Engineer: The target is a DUF2267 domain-containing protein from Archangiaceae, possibly just one domain of it: MMHTQQTESWSGEGVGTSAESFLARINREVPEYPPTDAAEAVICALCERLPGGLVQEMREQFPESLRELFQHCWKERSANARKFDKDDFYLDVAEHLQVDAEQVRLVLHVVFASIHSQITERLAERIAREMPPNVAGTWDAARRAADLPR

The starting minibinder is: SRTAEEIVAALEELDREFRAAVAQPDPNPEYAQQIHVRAWNEAKELRKVSKDKALLQKYREILKRQGRIVRQLFEEREAAQ

Modelled complex:
């Protein structure tokens, strides 16, 4: 209701936050990339393909300190969302991070799991409906991984 | 801003630093990772100023090799705990 994450408890200095756990999971599971770059690669690829309203809802559920991960989404986005094709989506992530196709699946799983920890199940289900079946499967499987203790 | 040649020189220096760091008898994964992240950032800058596909592919392969080593170092330390 009243408090934003920027007021007292969430922006709290020296206290573990959902923002810190978001990046820590990525760093632990794919330490060969800066966590923010791995997250940006996936988020930008999603932003180009999801309806703008869903992208905005996803961003609004992220902690304020993580919202910068979305800063490039609107700079590269055309007036209409791109068709959500699995191969084009994988290629965009691979090119952003300079990884081969095999590594894309791991990066997606890990980043998707971190995204799930920041958004409601209802929003996650709405996002899944916009995805092709293969990507939706990875997205849904990552939801279950996001519920596991660190 | 920097030219492609200046960024390539930085990438070559960072690769030398990376190789030295991982050649230590008990390499520090975080230190190797820090050098790798710096190289990753330089490769991002190179992609902004160069269209030379062969040059870009060269550093993509170097960074992929560094990344595999970084992952292996963290996995080895995790297994030893």
């Amino acid at each position: 209701m009243m408090h934003t994450q920027q007021t007292e408890s969430w922006s709290g200095e020296g206290v573990g936050t959902s923002a810190e756990s978001f990046l820590a999971r990525i760093n632990r599971e794919v330490p060969e990339y800066p966590p923010t770059d791995a997250a940006e690669a996936v988020i930008c690829a999603l932003c180009e393909r999801l309806p703008g309203g869903l992208v905005q809802e996803m961003r609004e559920q992220f902690p304020e300190s993580l919202r910068e991960l979305f800063q490039h989404c609107w700079k590269e986005r055309s007036a209409n969302a791109r068709k959500f094709d699995k191969d084009d989506f994988y290629l965009d992530v691979a090119e952003h991070l300079q990884v081969d196709a095999e590594q894309v699946r791991l990066v997606l799983h890990v980043v998707f799991a971190s995204i799930h920890s920041q958004i409601t199940e209802r929003l996650a289900e709405r996002i899944a409906r916009e995805m092709p079946p293969n990507v939706a499967g990875t997205w849904d499987a990552a939801r279950r991984a996001a519920d596991l203790p660190r | 801003s920097r030219t492609a040649e200046e960024i390539v020189a930085a990438l070559e220096e960072l690769d030398r630093e990376f190789r030295a760091a991982v050649a230590q008898p008990d390499p520090n994964p975080e230190y190797a990772q820090q050098i790798h992240v710096r190289a990753w950032n330089e490769a991002k800058e190179l992609r902004k100023v160069s269209k030379d596909k062969a040059l870009l592919q060269k550093y993509r392969e170097i960074l992929k090799r560094q990344g595999r080593i970084v992952r292996q170092l963290f996995e080895e330390r995790e297994a030893a705990q």

Analyst: All structures and binding outcomes here are computed estimates, and none has been measured.

Engineer: Does binding get worse or better if the binder's glutamine 33 goes to threonine and its arginine 60 to tyrosine?

Analyst: Much worse, the predictions say. In the starting design, our baseline, Gln33 on helix 2 hydrogen-bonds to the target's Asn27 and Pro31 backbone. Arg60 on helix 3 lies against the target's Gln98 and hydrogen-bonds to its Val99 backbone. The variant has no reliable pose. Threonine is shorter and tyrosine uncharged, so either could be responsible.

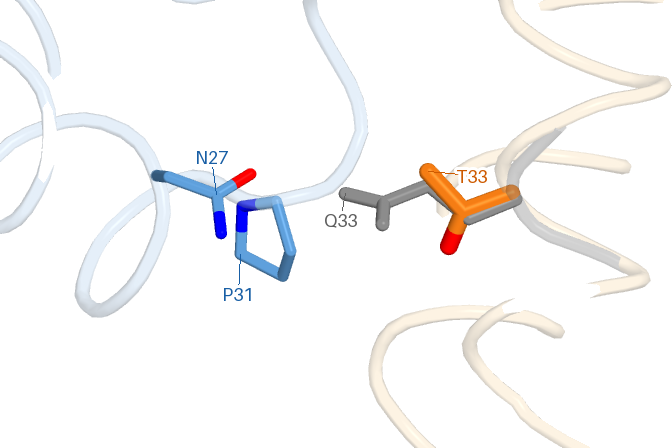
Glutamine 33 to threonine, overlaid on the baseline pose near target Asn27 and Pro31, with the old side chain gray, the new one orange and target residues blue. Each close-up shows one of several predicted models, with close polar atoms joined by dashes; a bond that most other predictions lack is treated as absent in the text.

Engineer: Does glutamine 33 to glutamate, with valine 37 to isoleucine, enhance affinity over the baseline?

Analyst: No, predicted affinity is greatly diminished, and the binding position is uncertain. Glutamate has glutamine's reach but cannot donate a hydrogen bond to a backbone carbonyl like that of the target's Pro31. That may explain it, though isoleucine also adds bulk where the binder's Val37, on helix 2, rests on target Pro34.

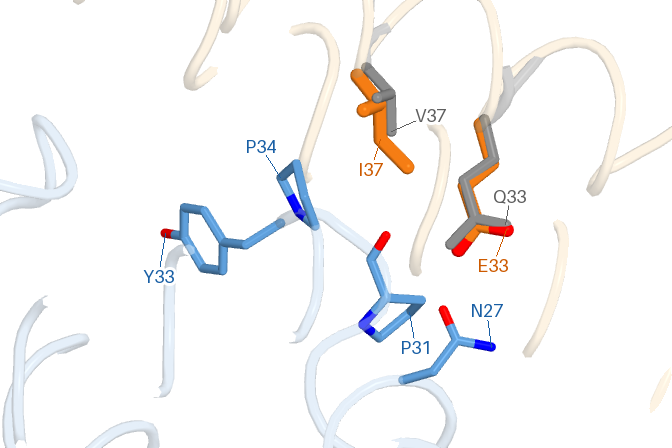
Glutamine 33 to glutamate and valine 37 to isoleucine, overlaid on the baseline pose with target Asn27, Pro31, Tyr33 and Pro34.

Engineer: Were the binder to carry glycine 67 to lysine, how would it fare?

Analyst: Likely far worse than the baseline, with no dependable model of the complex. Gly67, on helix 3, only grazes the target's Glu32. A positive charge beside that acid sounds attractive, but I infer that there is too little room for a long side chain.

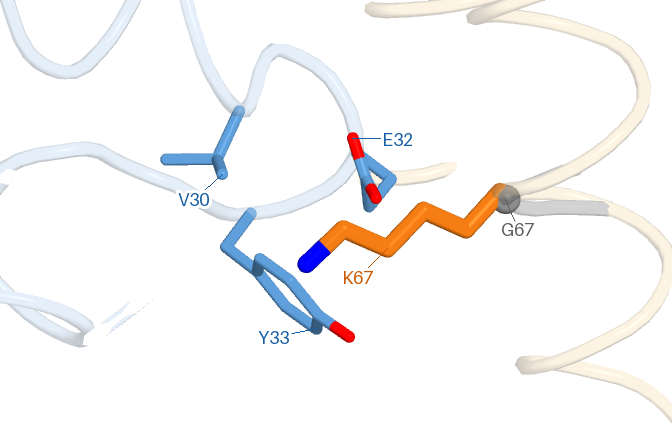
Glycine 67 to lysine, overlaid on the baseline pose with target Val30, Glu32 and Tyr33.

Engineer: Is binding worse or better with asparagine 41 to histidine and arginine 60 to glutamate?

Analyst: Worse, most likely, and no clear pose emerges. The binder's Asn41, on helix 2, just brushes target Asp37. Glutamate at 60 gives up arginine's hydrogen-bond donors and puts a negative charge near the target's Asp100. Repulsion is plausible, but the mutations can't be judged separately.

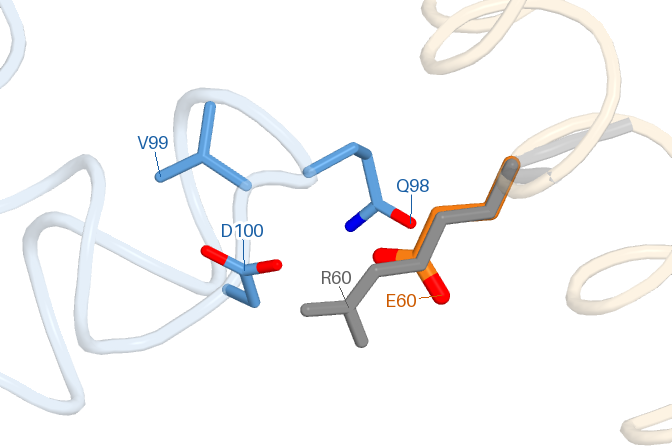
Arginine 60 to glutamate, overlaid on the baseline pose with target Gln98, Val99 and Asp100.

Engineer: Is affinity enhanced by histidine 36 to lysine plus arginine 47 to threonine?

Analyst: No, it is expected to fall steeply. Both sit on the binder's helix 2. His36 leans on the target's Glu32 and hydrogen-bonds to its backbone, while Arg47 bonds to the backbone of target His96 and lies against Gln98. Flexible lysine may not replace the ring, and threonine probably lacks the reach, but no trustworthy pose shows which matters.

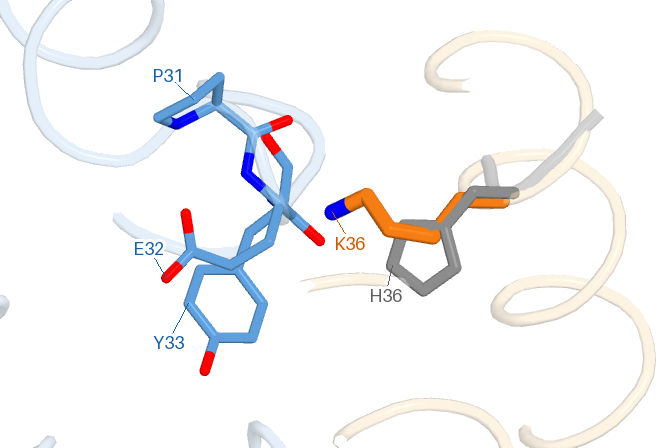
Histidine 36 to lysine, overlaid on the baseline pose with target Pro31, Glu32 and Tyr33.

Engineer: How would asparagine 41 to histidine fare alongside lysine 64 to arginine?

Analyst: Likely worse than the baseline, with its placement unsettled. The binder's Lys64, on helix 3, forms a salt bridge with target Asp100, and arginine keeps that charge in a different shape. Both variants with His41 lose ground, which casts suspicion on a ring beside target Asp37, but neither tests it alone.

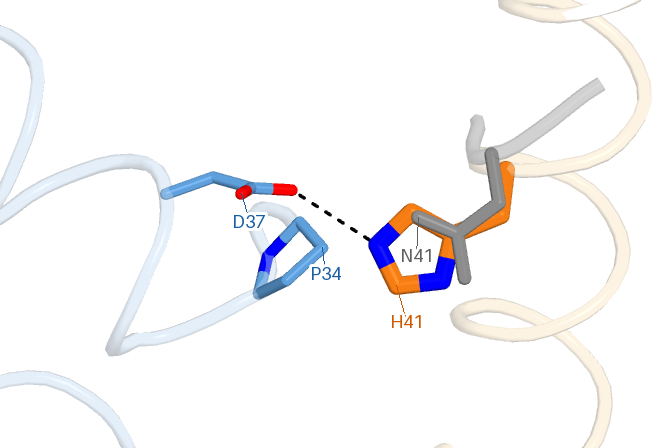
Asparagine 41 to histidine, with target Pro34 and Asp37.

Engineer: Does binding get worse or better with lysine 44 to asparagine and arginine 60 to histidine?

Analyst: Far worse, most likely. The binder's Lys44, on helix 2, makes a salt bridge to target Asp37, which neutral asparagine cannot do. Histidine is shorter than Arg60 and mostly uncharged, so it may miss the target's Val99 backbone. The complex can't be placed with confidence, perhaps because both mutations remove positive charge facing an acidic surface.

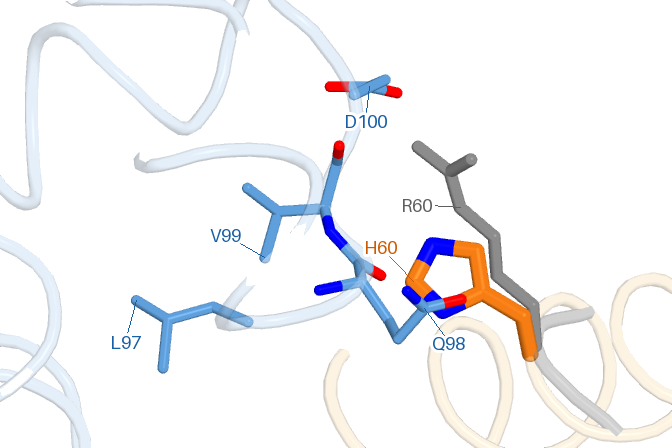
Arginine 60 to histidine, overlaid on the baseline pose with target Leu97, Gln98, Val99 and Asp100.

Engineer: Does glutamine 33 to leucine, by itself, enhance affinity?

Analyst: No, predicted affinity drops sharply, and no credible pose remains. Leucine is similar in size, but its side chain cannot hydrogen-bond to the target's Asn27 or Pro31 backbone. With only one mutation involved, this is good evidence that the glutamine matters, probably through its amide.

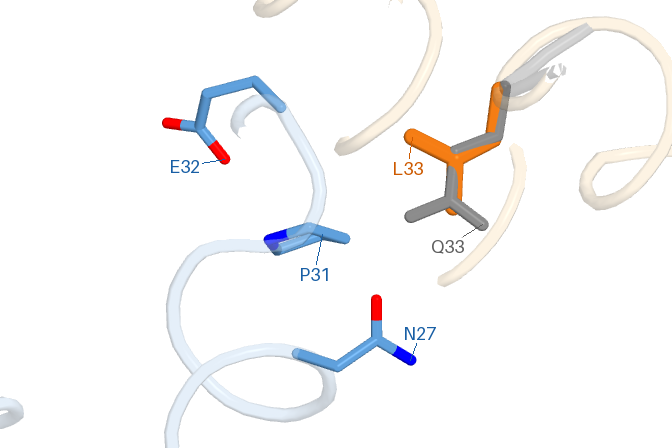
Glutamine 33 to leucine, overlaid on the baseline pose with target Asn27, Pro31 and Glu32.

Engineer: Were the binder to carry valine 70 to phenylalanine, how would it do?

Analyst: Likely much worse than the baseline. Val70, on helix 3, sits against the target's Pro31, and the variant yields no firm pose. Both side chains are hydrophobic, so I suspect size: an aromatic ring may crowd a spot that valine already fills.

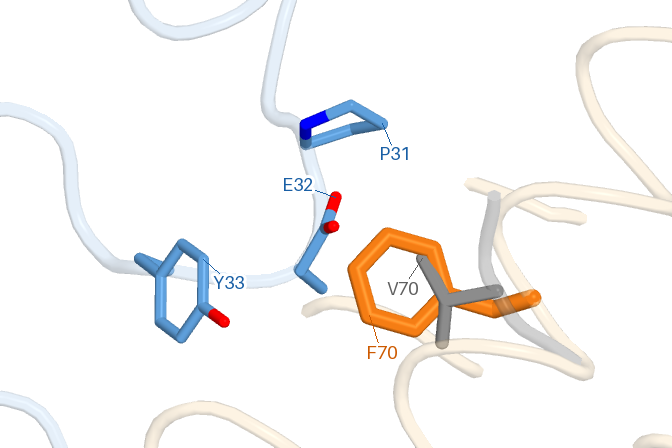
Valine 70 to phenylalanine, overlaid on the baseline pose with target Pro31, Glu32 and Tyr33.

Engineer: Is binding worse or better with phenylalanine 74 to valine?

Analyst: Better, most likely. This position is one turn further along helix 3, and valine keeps the contact that phenylalanine makes with target Pro31. The binder's Arg71 also gains packing against target Glu32. The smaller side chain may let the helix settle more snugly on that loop. Val74 joins the baseline.

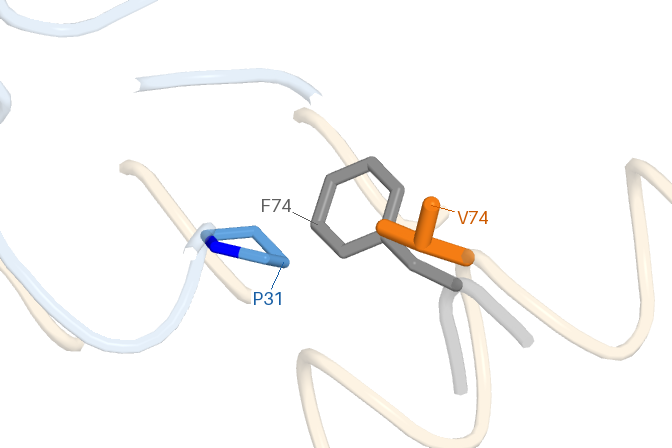
Phenylalanine 74 to valine, with target Pro31.

Engineer: Does glutamate 30 to isoleucine, with arginine 68 to glutamine, improve affinity over that baseline?

Analyst: Yes, predicted affinity is enhanced. On the binder's helix 2, Glu30 only skims target Met1, and isoleucine has no lasting contact. On helix 3, Gln68 brushes target Glu32 just as arginine does. The contacts don't explain the gain or single out either mutation, and both carry forward.

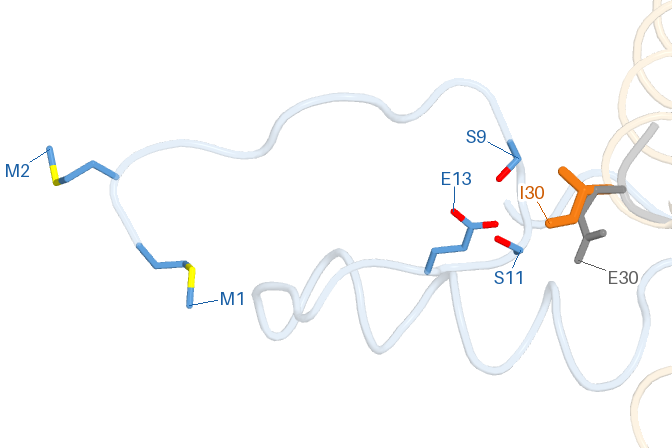
Glutamate 30 to isoleucine, with target Met1, Met2, Ser9, Ser11 and Glu13.

Engineer: How would the binder fare with alanine 10 to valine and valine 37 to phenylalanine?

Analyst: Likely better than the baseline. Position 10, on helix 1, makes no steady contact with the target either way. Where the binder's Val37 meets only target Pro34, phenylalanine spreads across Tyr33, Pro34 and Pro35. Aromatic rings pack well against proline and tyrosine, so that is the probable source, although a contribution from Val10 can't be excluded. The baseline takes both.

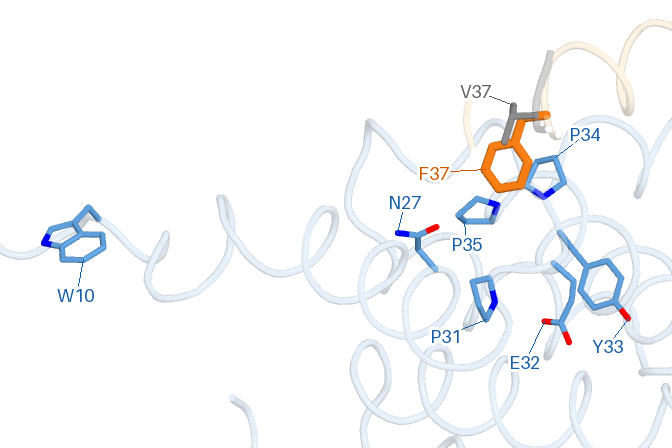
Valine 37 to phenylalanine, with target residues including Tyr33, Pro34 and Pro35.

Engineer: Does binding get worse or better with phenylalanine 37 to tyrosine and lysine 44 to asparagine?

Analyst: Much worse, by prediction, and the binder shifts. Tyr37 leaves the target's Tyr33 to Pro35 patch for Leu23, Ala24 and Asn27, hydrogen-bonding to the Ala24 backbone. Asn44 touches target Thr36, and the salt bridge to Asp37 is gone. The binder's Gln33 and His36 lose their original hydrogen bonds, and new contacts around target Arg28 and Pro31 apparently don't compensate. Either the added hydroxyl or the lost charge could drive the move.

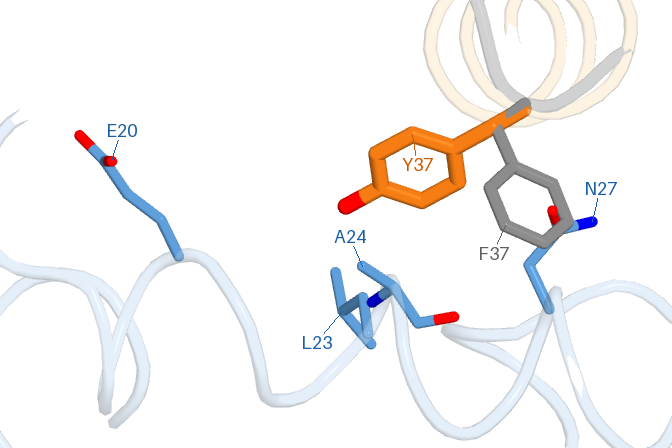
Phenylalanine 37 to tyrosine, with the baseline binder overlaid on the new pose near target Glu20, Leu23, Ala24 and Asn27.

Engineer: Is affinity enhanced by glutamine 33 to histidine together with arginine 47 to asparagine?

Analyst: No, computed affinity is far lower. His33 still hydrogen-bonds to target Asn27 and lies against Arg28, but loses the bond to Pro31. Asn47 no longer reaches target Gln98. The pose moves, taking the binder's Phe37 off target Tyr33 and Pro34 and breaking its His36 bond to the Glu32 backbone. Hydrogen bonding at 33 may help only with the right geometry, though the shortening at 47 could also be to blame.

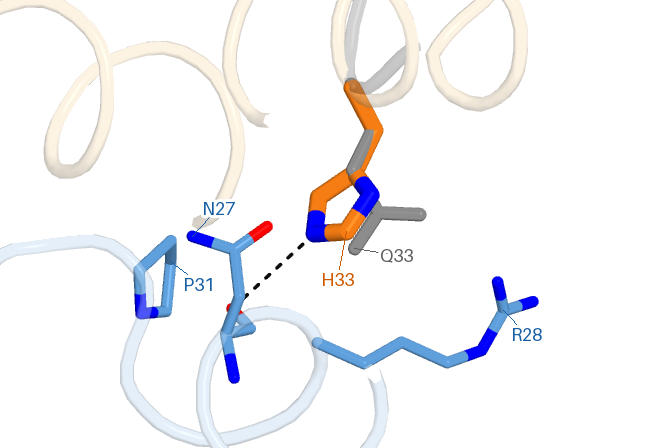
Glutamine 33 to histidine, with the baseline binder overlaid on the new pose near target Asn27, Arg28 and Pro31.

Engineer: Were the binder to carry tryptophan 40 to methionine and glycine 67 to alanine, how would it fare?

Analyst: Likely far worse than the baseline. Trp40, on helix 2, covers the target's Tyr33, Pro34 and Leu97 and hydrogen-bonds to Asp37. Methionine keeps only Tyr33 and Pro34. Ala67 now presses on target Glu32, while the binder's Arg60 loses its bonds to the Gln98 backbone and Asp100, and its Val70 leaves Pro31. Losing the broad ring probably costs something, and alanine may nudge helix 3 away, consistent with the lysine result there.

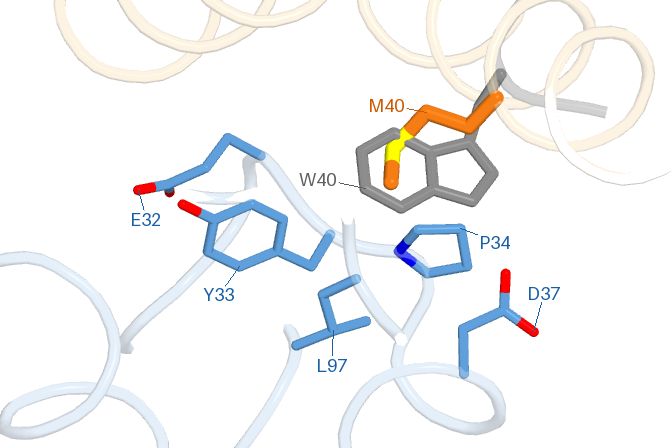
Tryptophan 40 to methionine, with target Glu32, Tyr33, Pro34, Asp37 and Leu97.

Engineer: Is binding worse or better with serine 50 to threonine and glutamate 78 to alanine?

Analyst: Most likely neither. Binder position 50 is in a loop, with no steady target contact before or after. Glu78, on helix 3, has only a glancing contact with target Arg28, which alanine drops. Both seem peripheral, and the baseline stays as it is.

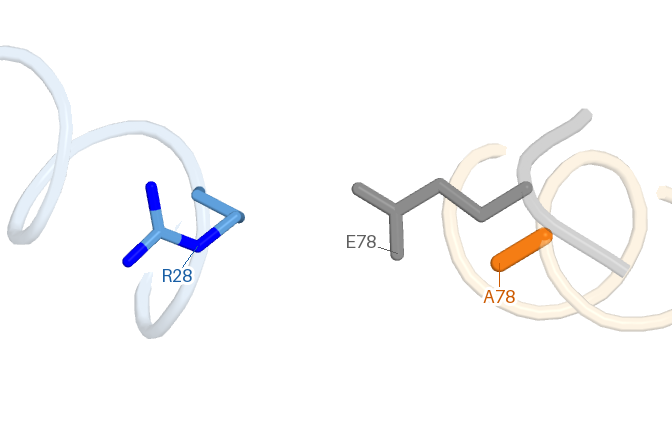
Glutamate 78 to alanine, with target Arg28.

Engineer: Does phenylalanine 37 to threonine, with valine 74 to threonine, enhance affinity?

Analyst: No, it is predicted to be greatly diminished, with no convincing pose. Threonine at binder position 37 is too small to span the target's Tyr33, Pro34 and Pro35. At 74 it keeps valine's shape but offers a hydroxyl to nonpolar target Pro31. Both plausibly weaken hydrophobic packing, in unknown shares.

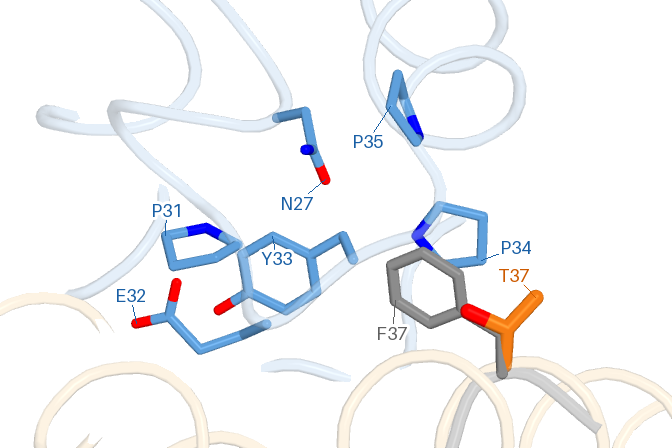
Phenylalanine 37 to threonine, overlaid on the baseline pose with target residues including Tyr33, Pro34 and Pro35.

Engineer: Which design comes out best overall?

Analyst: The one with Val10, Ile30, Phe37, Gln68 and Val74. It is predicted to bind far better than the start, with a confidently modelled interface: SRTAEEIVAVLEELDREFRAAVAQPDPNPIYAQQIHFRAWNEAKELRKVSKDKALLQKYREILKRQGQIVRQLVEEREAAQ

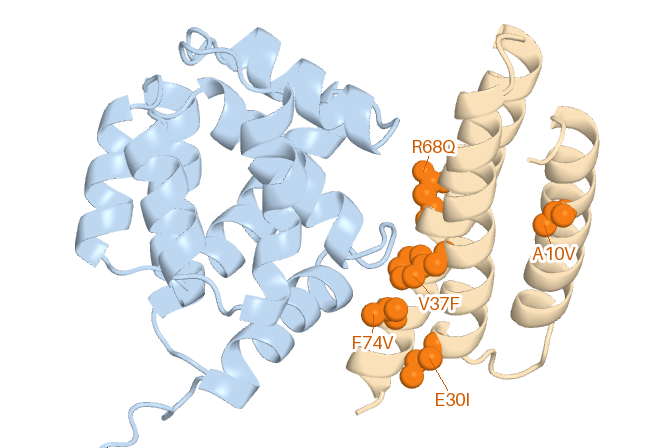
The whole final complex, with the target pale blue, the binder pale orange and side chains that differ from the start as orange spheres.

Engineer: So what does this target want from a binder?

Analyst: The predictions favor hydrophobic side chains sized to fit its Pro31 to Pro35 stretch. That means broad rings on the binder's helix 2, Phe37 and Trp40, and compact valines at 70 and 74 against target Pro31, with glycine leaving room at 67.

Around that, they favor well-placed polar groups. The binder's Gln33 bonds to target Asn27 and Pro31, and its His36 to the Glu32 backbone. Long, positive side chains meet the target's acids: Lys44 with Asp37, Arg60 and Lys64 with Asp100, and Arg71 with Glu32, while Arg47 lies along target Gln98.

The clearest things to avoid, each tested singly, are leucine at binder position 33, lysine at 67 and phenylalanine at 70 or 74. Paired mutations also argue, less firmly, against histidine at 41, threonine at 37 or 74, tyrosine at 37, shrinking Trp40, and removing the positive charge at 44, 47 or 60.